# Designing a minibinder against a DUF3276 protein

Our target is a DUF3276 family protein from a Spirochaetota bacterium, possibly just one domain of it. The binding site lies mainly across strands and their adjoining loops, where arginines mingle with aromatic side chains.

Here is the target: MDTFRCPGYDGATKLKKGADMGQRGELYSTRIFLDDGQKTFFFNVKENRYHDYYLNIVESRKGERGFKRSSLVVFDTDIDKFLEVLNKTMDAIRRRKGSPENTLTLSGGRREYILRLPPRGKPGLQLTEKREDATGFRRESLIVPVDSFDLFSEGLSKAVSAMKNA

And here is our starting minibinder, 85 residues long: GVEEEMEDFLKDIYIVLADALKYGDITPEIFEEKYRESKRKLEKIAREYLRGEITDMELFMKFNAVLDEVEVEYLRDIARDPRRR

Predicted starting complex, target first:
Amino acid sequence: MDTFRCPGYDGATKLKKGADMGQRGELYSTRIFLDDGQKTFFFNVKENRYHDYYLNIVESRKGERGFKRSSLVVFDTDIDKFLEVLNKTMDAIRRRKGSPENTLTLSGGRREYILRLPPRGKPGLQLTEKREDATGFRRESLIVPVDSFDLFSEGLSKAVSAMKNA
Amino acid sequence: GVEEEMEDFLKDIYIVLADALKYGDITPEIFEEKYRESKRKLEKIAREYLRGEITDMELFMKFNAVLDEVEVEYLRDIARDPRRR
């Protein structure tokens, strides 16, 4: 599958056509491995047939009976606001400033992101997306341990850069 | 197991298609066709895994590719669609 890109920044050029072309998906993907592979984060940049670019952050966790997945989406139109609040929350957690909780309503009100210190367990970021769908409200949560903030931020930054240069 | 993982991806596929139906982007017939098609693709991948032909990570990546196909076609940024703002 072909990858969509803009000239002059990552060396790749891609021509996009209709629903069957390489835009299905993946313009960029990277992953980080935590806990000896018990937890993996994927940072995927995708383009739909309407040329909306979106970041897909996926957490895969090895459970007793296979893998469990949590997944959220941030569209390019929302990414700057999302990153601003994300970085603010991660900084507060690193500096151990209370119990930060920040809420963002994006996508015309259809997606709400809650970024906070988890109420229990090891210090980290709990990132939750609540979205309205055809069945009501769907809720997805990721947990990034504070020890993994640098690795998480690095993977995220690479994906955001790829999205903005697409 | 693999069945739980497959159902998790199928749930996300269902949600994307159901939203597309709700917003009038697809018909009930297309919804059913695409849902059934996606389920068949996931089941094929699950059988490859159970036969030992692919790894745990390859299973996840192949399942994700099926979801990607549906998202590319039907997931929309409604905030960007002037007809629906």

Every structure and outcome we will discuss comes from prediction, not from measurement at the bench. We compare each mutant with the reference, meaning the best design so far.

## 1. E5M, M61L and R80K

We begin with three replacements. The binder's Glu5 rests on target Phe67, and Met61 grazes target Arg31. Arg80 forms salt bridges with target Asp52 and Asp76.

Computed binding goes up, and this mutant becomes the reference. Met5 and Lys80 keep the old contacts, while Leu61 also brushes target Gln23 and Phe42. Methionine may suit the Phe67 ring better than an acid does, but we cannot separate the three effects.

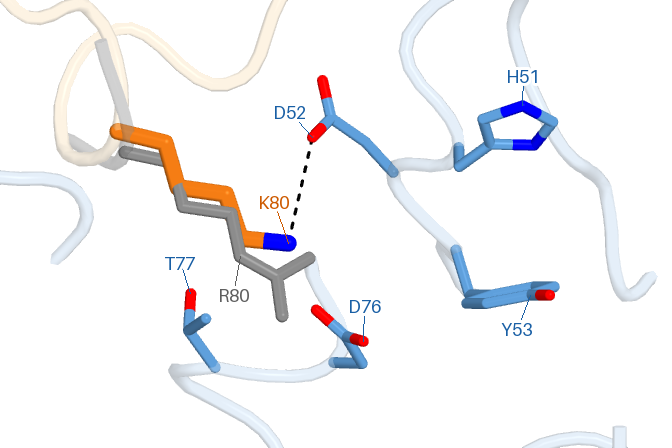
R80K near target Asp52, Asp76 and Thr77, with the old side chain gray, the new one orange and target residues blue. In every panel, a dashed line is a polar contact in that particular model; the text follows the consensus of the predictions, so the two can differ.

## 2. R76S

Arg76, in the binder's tail, lies against target Tyr50.

With serine there, predicted affinity falls. Ser76 still touches Tyr50, so the contacts explain little, though a long side chain may cover the ring better.

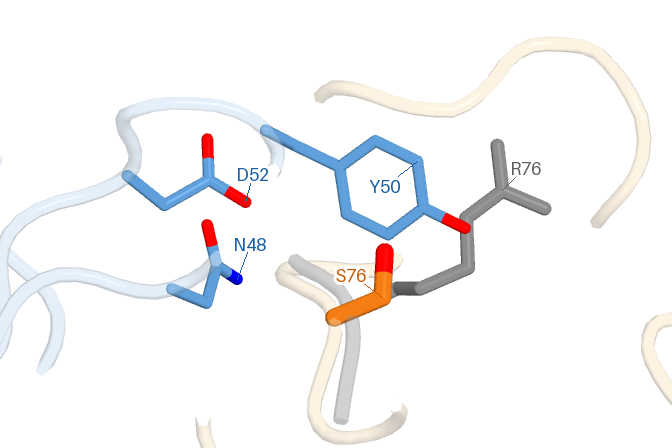
R76S beside target Asn48, Tyr50 and Asp52.

## 3. E4Q, D12K and D56E

The binder's Glu4 just reaches target Lys68, and Asp12 pairs with target Arg69 and Arg138. Asp56 pairs with target Lys62 and touches Phe67.

The modelled interface deteriorates sharply. Lys12 finds target Glu140 but puts a positive charge beside Arg69, which also loses its salt bridge to binder Asp8. Glu56 lets go of Lys62. The charge reversal is our likeliest suspect.

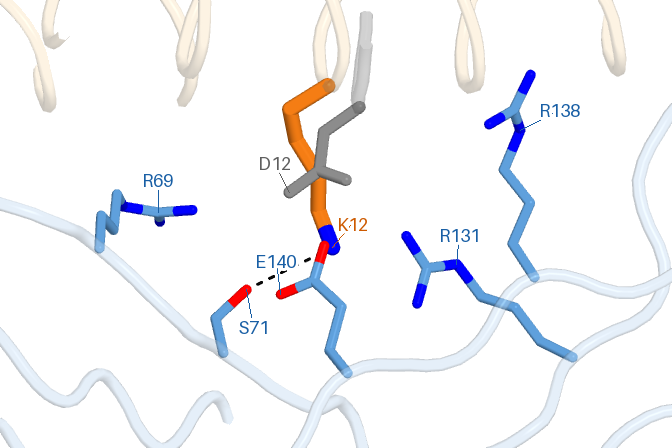
D12K among target Arg69, Arg138 and Glu140.

## 4. G1L, D8Y and I15L

Look along the binder's first helix. Gly1, just before it, makes a backbone hydrogen bond with target Arg65. Asp8 pairs with target Arg69, and Ile15 sits on target Asp133 and Arg138.

This mutant ranks lower. Leu1 and Tyr8 offer only packing, Leu15 shifts toward target Arg131 and Phe137, and binder Asp12 loses Arg138. The added packing probably cannot repay the lost salt bridges.

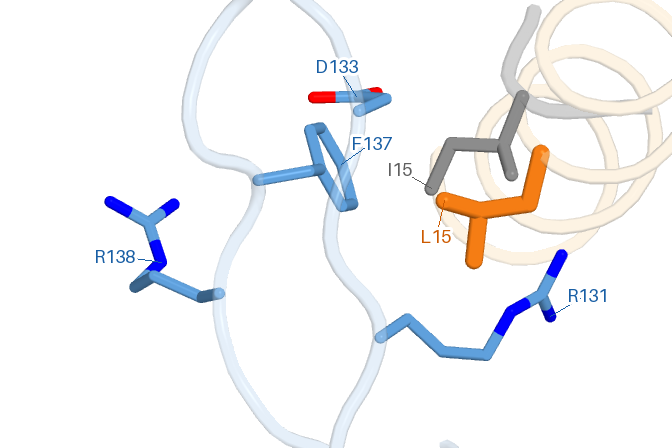
I15L with target Arg131, Asp133, Phe137 and Arg138.

## 5. K11I and E73Q

The binder's Lys11 skims target Arg138 and Glu140. Glu73 holds target Arg49 through both a salt bridge and a backbone hydrogen bond.

Computed binding goes down. Ile11 now leans on Arg138, but neutral Gln73 keeps only the backbone bond, so the missing charge pair may be the cost.

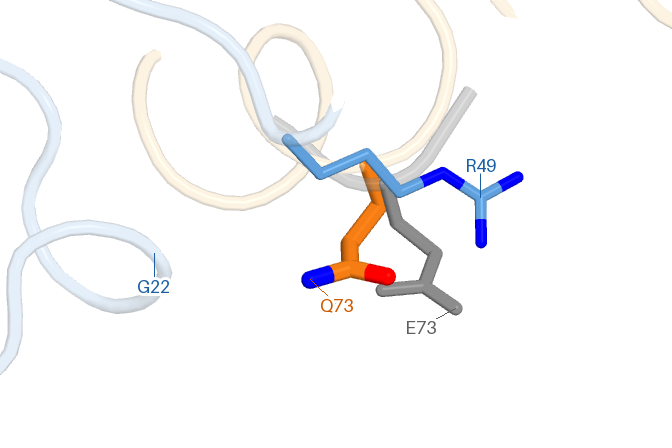
E73Q near target Gly22 and Arg49.

## 6. L61M and E71R

Here we restore methionine at binder position 61, where leucine makes only light contact. Glu71 pairs with target Lys46, and both packs against and hydrogen-bonds to target Tyr54.

Predicted affinity rises, giving us a new reference. Met61 grazes target Arg31, while Arg71 hydrogen-bonds to target Asn56. Binder Asp8 gains a backbone bond to target Arg69. Yet Arg71 gives up a salt bridge and sits near that same arginine, so the contacts do not readily explain the gain.

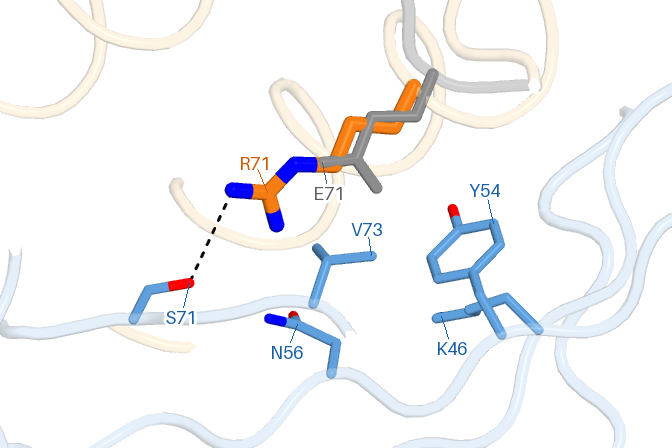
E71R with target Lys46, Tyr54 and Asn56.

## 7. R71E and V72A

Now Arg71, bonded to target Asn56, returns to glutamate. Its neighbour Val72 nestles against target Arg24 and Asn48 and shares a backbone bond with Arg49.

The mutant is predicted to bind far more weakly. Glu71 recovers Lys46, but Ala72 keeps only the backbone bond, and binder Asp19 loses target Asp133 and Ala134. Losing the valine's packing plausibly compounds the effect of undoing E71R.

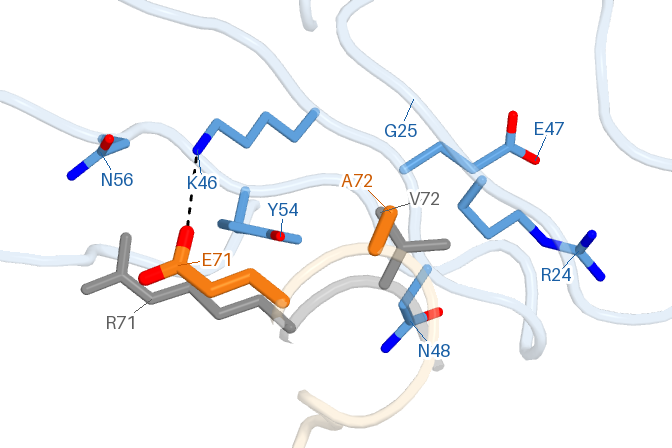
V72A and R71E near target Arg24, Lys46, Asn48 and Tyr54.

## 8. M61T and L75H

The binder's Met61 has only its glancing contact with target Arg31. Leu75 lies on target Tyr54 and Phe75, its backbone bonded to Asn48.

Predicted affinity falls steeply. Thr61 has no lasting contact, and His75 trades Tyr54 for target Val73. A polar ring probably suits this hydrophobic patch less well than leucine.

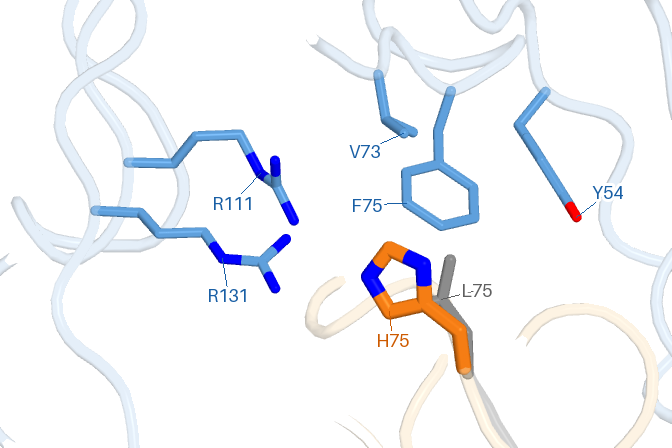
L75H beside target Tyr54, Val73 and Phe75.

## 9. I78E

Ile78, in the binder's tail, leans on target Arg110.

The modelled interface improves, and we carry glutamate forward. Glu78 forms salt bridges with target Arg111 and Arg131, and binder Arg84 gains a backbone bond to Arg110. This replacement comes alone, so it earns the credit, most likely by matching a cluster of positive charge.

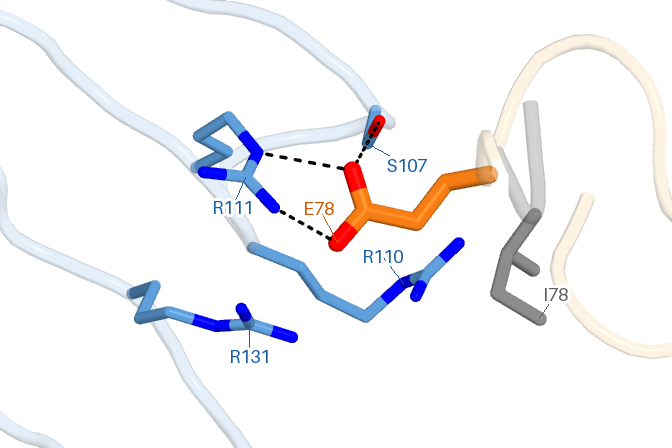
I78E among target Arg110, Arg111 and Arg131.

## 10. D19R, E73R and L75M

The binder's Asp19 pairs with target Arg131 and also touches Asp133 and Ala134. Glu73 pairs with target Arg49, and Leu75 covers target Tyr54 and Phe75.

Computed binding drops drastically, and the binder can no longer be placed reliably. We have no new contacts to read, but turning two arginine partners into arginines would be expected to cause repulsion.

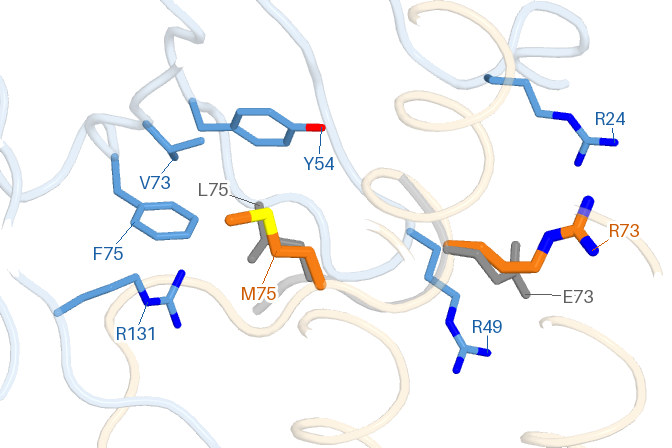
L75M and E73R, overlaid on the reference pose, near target Arg49, Tyr54 and Phe75.

## 11. M5L, E58D and R85K

The binder's Met5 sits on target Phe67, Glu58 has no regular partner, and Arg85 only brushes target Arg110.

Predicted affinity holds about level, so the reference stays. Leu5 keeps Phe67 and adds target Arg69, while Asp58 and Lys85 make no persistent contact. Either hydrophobic side chain seems to serve at position 5.

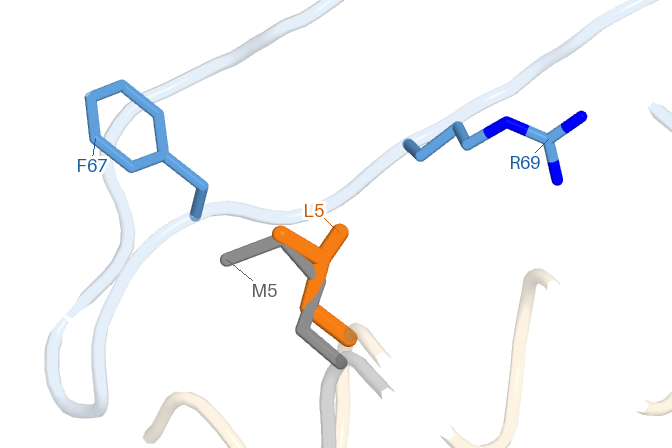
M5L beside target Phe67 and Arg69.

## 12. G1D, F60G and L75N

Gly1 bonds to the backbone of target Arg65. The binder's Phe60 spreads over target Phe42, Val58, Ser60 and Arg69, and Leu75 occupies its aromatic patch.

This mutant ranks far lower and adopts a different pose. Asp1 and Gly60 lack stable contacts, and Asn75 merely grazes Arg69. Removing two hydrophobic anchors together probably leaves too little to hold the original arrangement.

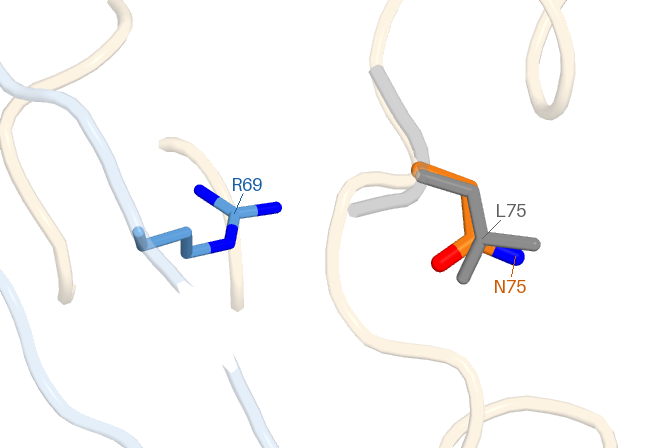
L75N and target Arg69, with the reference binder overlaid on the mutant's pose.

## 13. D8F

The binder's Asp8 holds target Arg69 by a salt bridge and a backbone hydrogen bond.

The modelled interface deteriorates markedly. Phe8 finds no steady partner. Tyrosine here also belonged to a lower-ranked mutant, which suggests that Arg69 prefers an acid to a ring at this position.

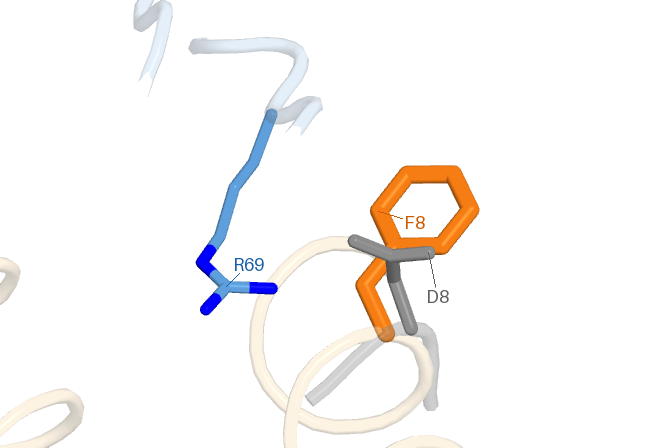
D8F next to target Arg69.

## 14. E4D

The binder's Glu4 makes only fleeting contact with target Arg65.

Computed binding is essentially unchanged, and we keep the reference. The shorter Asp4 loses that contact, which apparently contributes little.

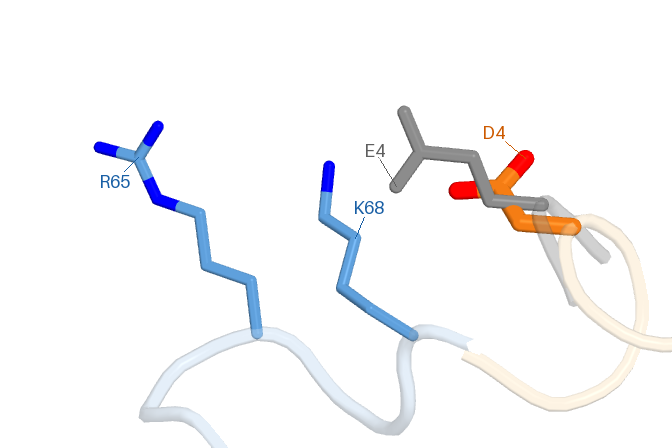
E4D near target Arg65 and Lys68.

## 15. D12Y, F60V and E78T

The binder's Asp12 pairs with target Arg69 and Arg138, and Glu78 with target Arg111 and Arg131. Phe60 covers the patch around target Phe42.

Predicted affinity falls a long way, and no trustworthy pose emerges. Removing both acids while shrinking a hydrophobic side chain is presumably too much, though we cannot apportion the loss.

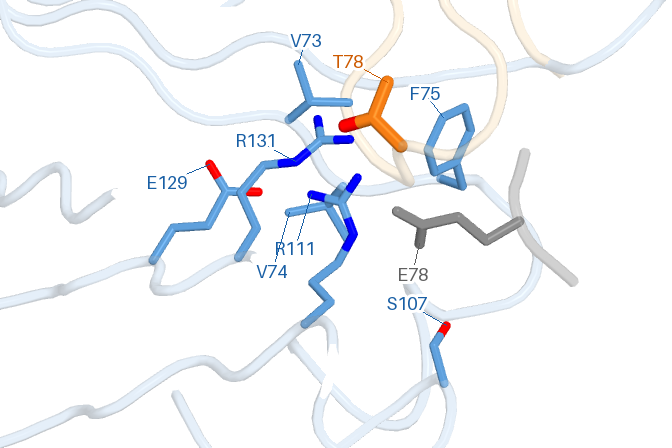
E78T, overlaid on the reference pose, near target Ser107, Arg111 and Arg131.

## 16. E4M, D19P and F60L

Again the binder's Glu4 skims target Arg65, Asp19 pairs with target Arg131, and Phe60 lies over the Phe42 patch.

The mutant ranks about the same and is not adopted. Met4 has no steady contact and Pro19 scarcely reaches Arg131, but Leu60 retains Phe42 and Arg69. So leucine seems adequate here, and the Asp19 salt bridge may be dispensable.

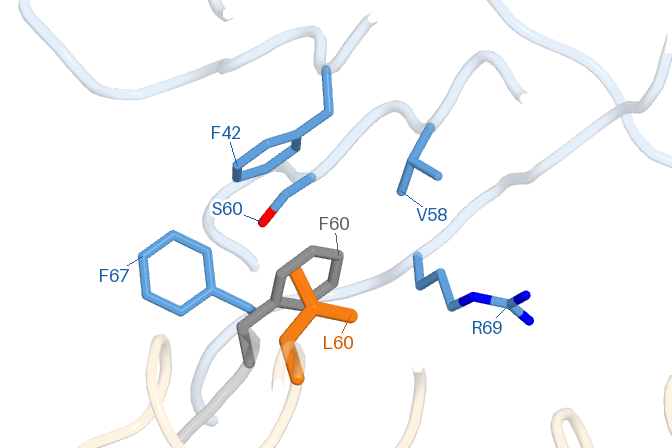
F60L against target Phe42, Val58, Phe67 and Arg69.

## 17. M6K, R71M and A79S

The binder's Met6 has no regular target contact. Arg71 bonds to target Asn56 while sitting near Arg69, and Ala79 lightly touches target Thr77.

This mutant is predicted to bind more tightly and becomes the reference. Lys6 still has no partner, Met71 settles on target Tyr54, and Ser79 meets target Ser107. Binder Val72 and Leu75 also gain packing. Relieving repulsion at position 71 may help, though no mutant isolates that replacement.

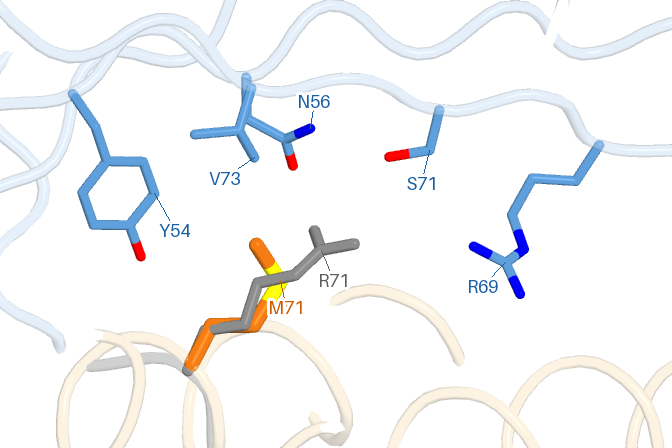
R71M with target Tyr54, Asn56 and Arg69.

## What this target wants

That last mutant is our best overall. It ranks far above the start, with a confidently predicted interface, and carries E5M, M6K, E71M, I78E, A79S and R80K.

Here is its sequence: GVEEMKEDFLKDIYIVLADALKYGDITPEIFEEKYRESKRKLEKIAREYLRGEITDMELFMKFNAVLDEVMVEYLRDESKDPRRR

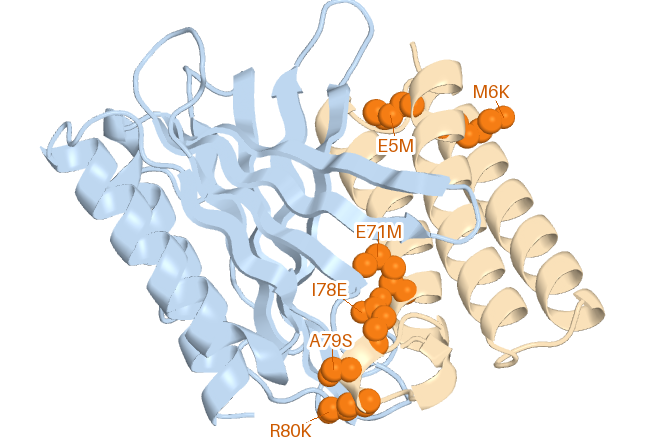
The final complex, with the target pale blue, the binder pale orange and side chains that differ from the start as orange spheres.

First, the predictions favor acids facing the target's arginines. The clearest cases are binder Asp8 at target Arg69 and binder Glu78 at target Arg111 and Arg131, each tested alone. Combined replacements also support binder Asp12 and, less firmly, Glu73.

Second, they favor hydrophobic side chains on the target's aromatic patches. On the binder, that means methionine or leucine at 5 for Phe67, phenylalanine or leucine at 60 for Phe42, and Leu75, perhaps with Met71, for Tyr54. Binder Val72 is worth keeping, as is Arg76 against target Tyr50.

Finally, the predictions argue against reversing the acids that face arginines, putting a ring at binder position 8, or making the hydrophobic anchors small or polar. Peripheral binder positions such as 4, 58 and 85 appear to tolerate conservative replacements.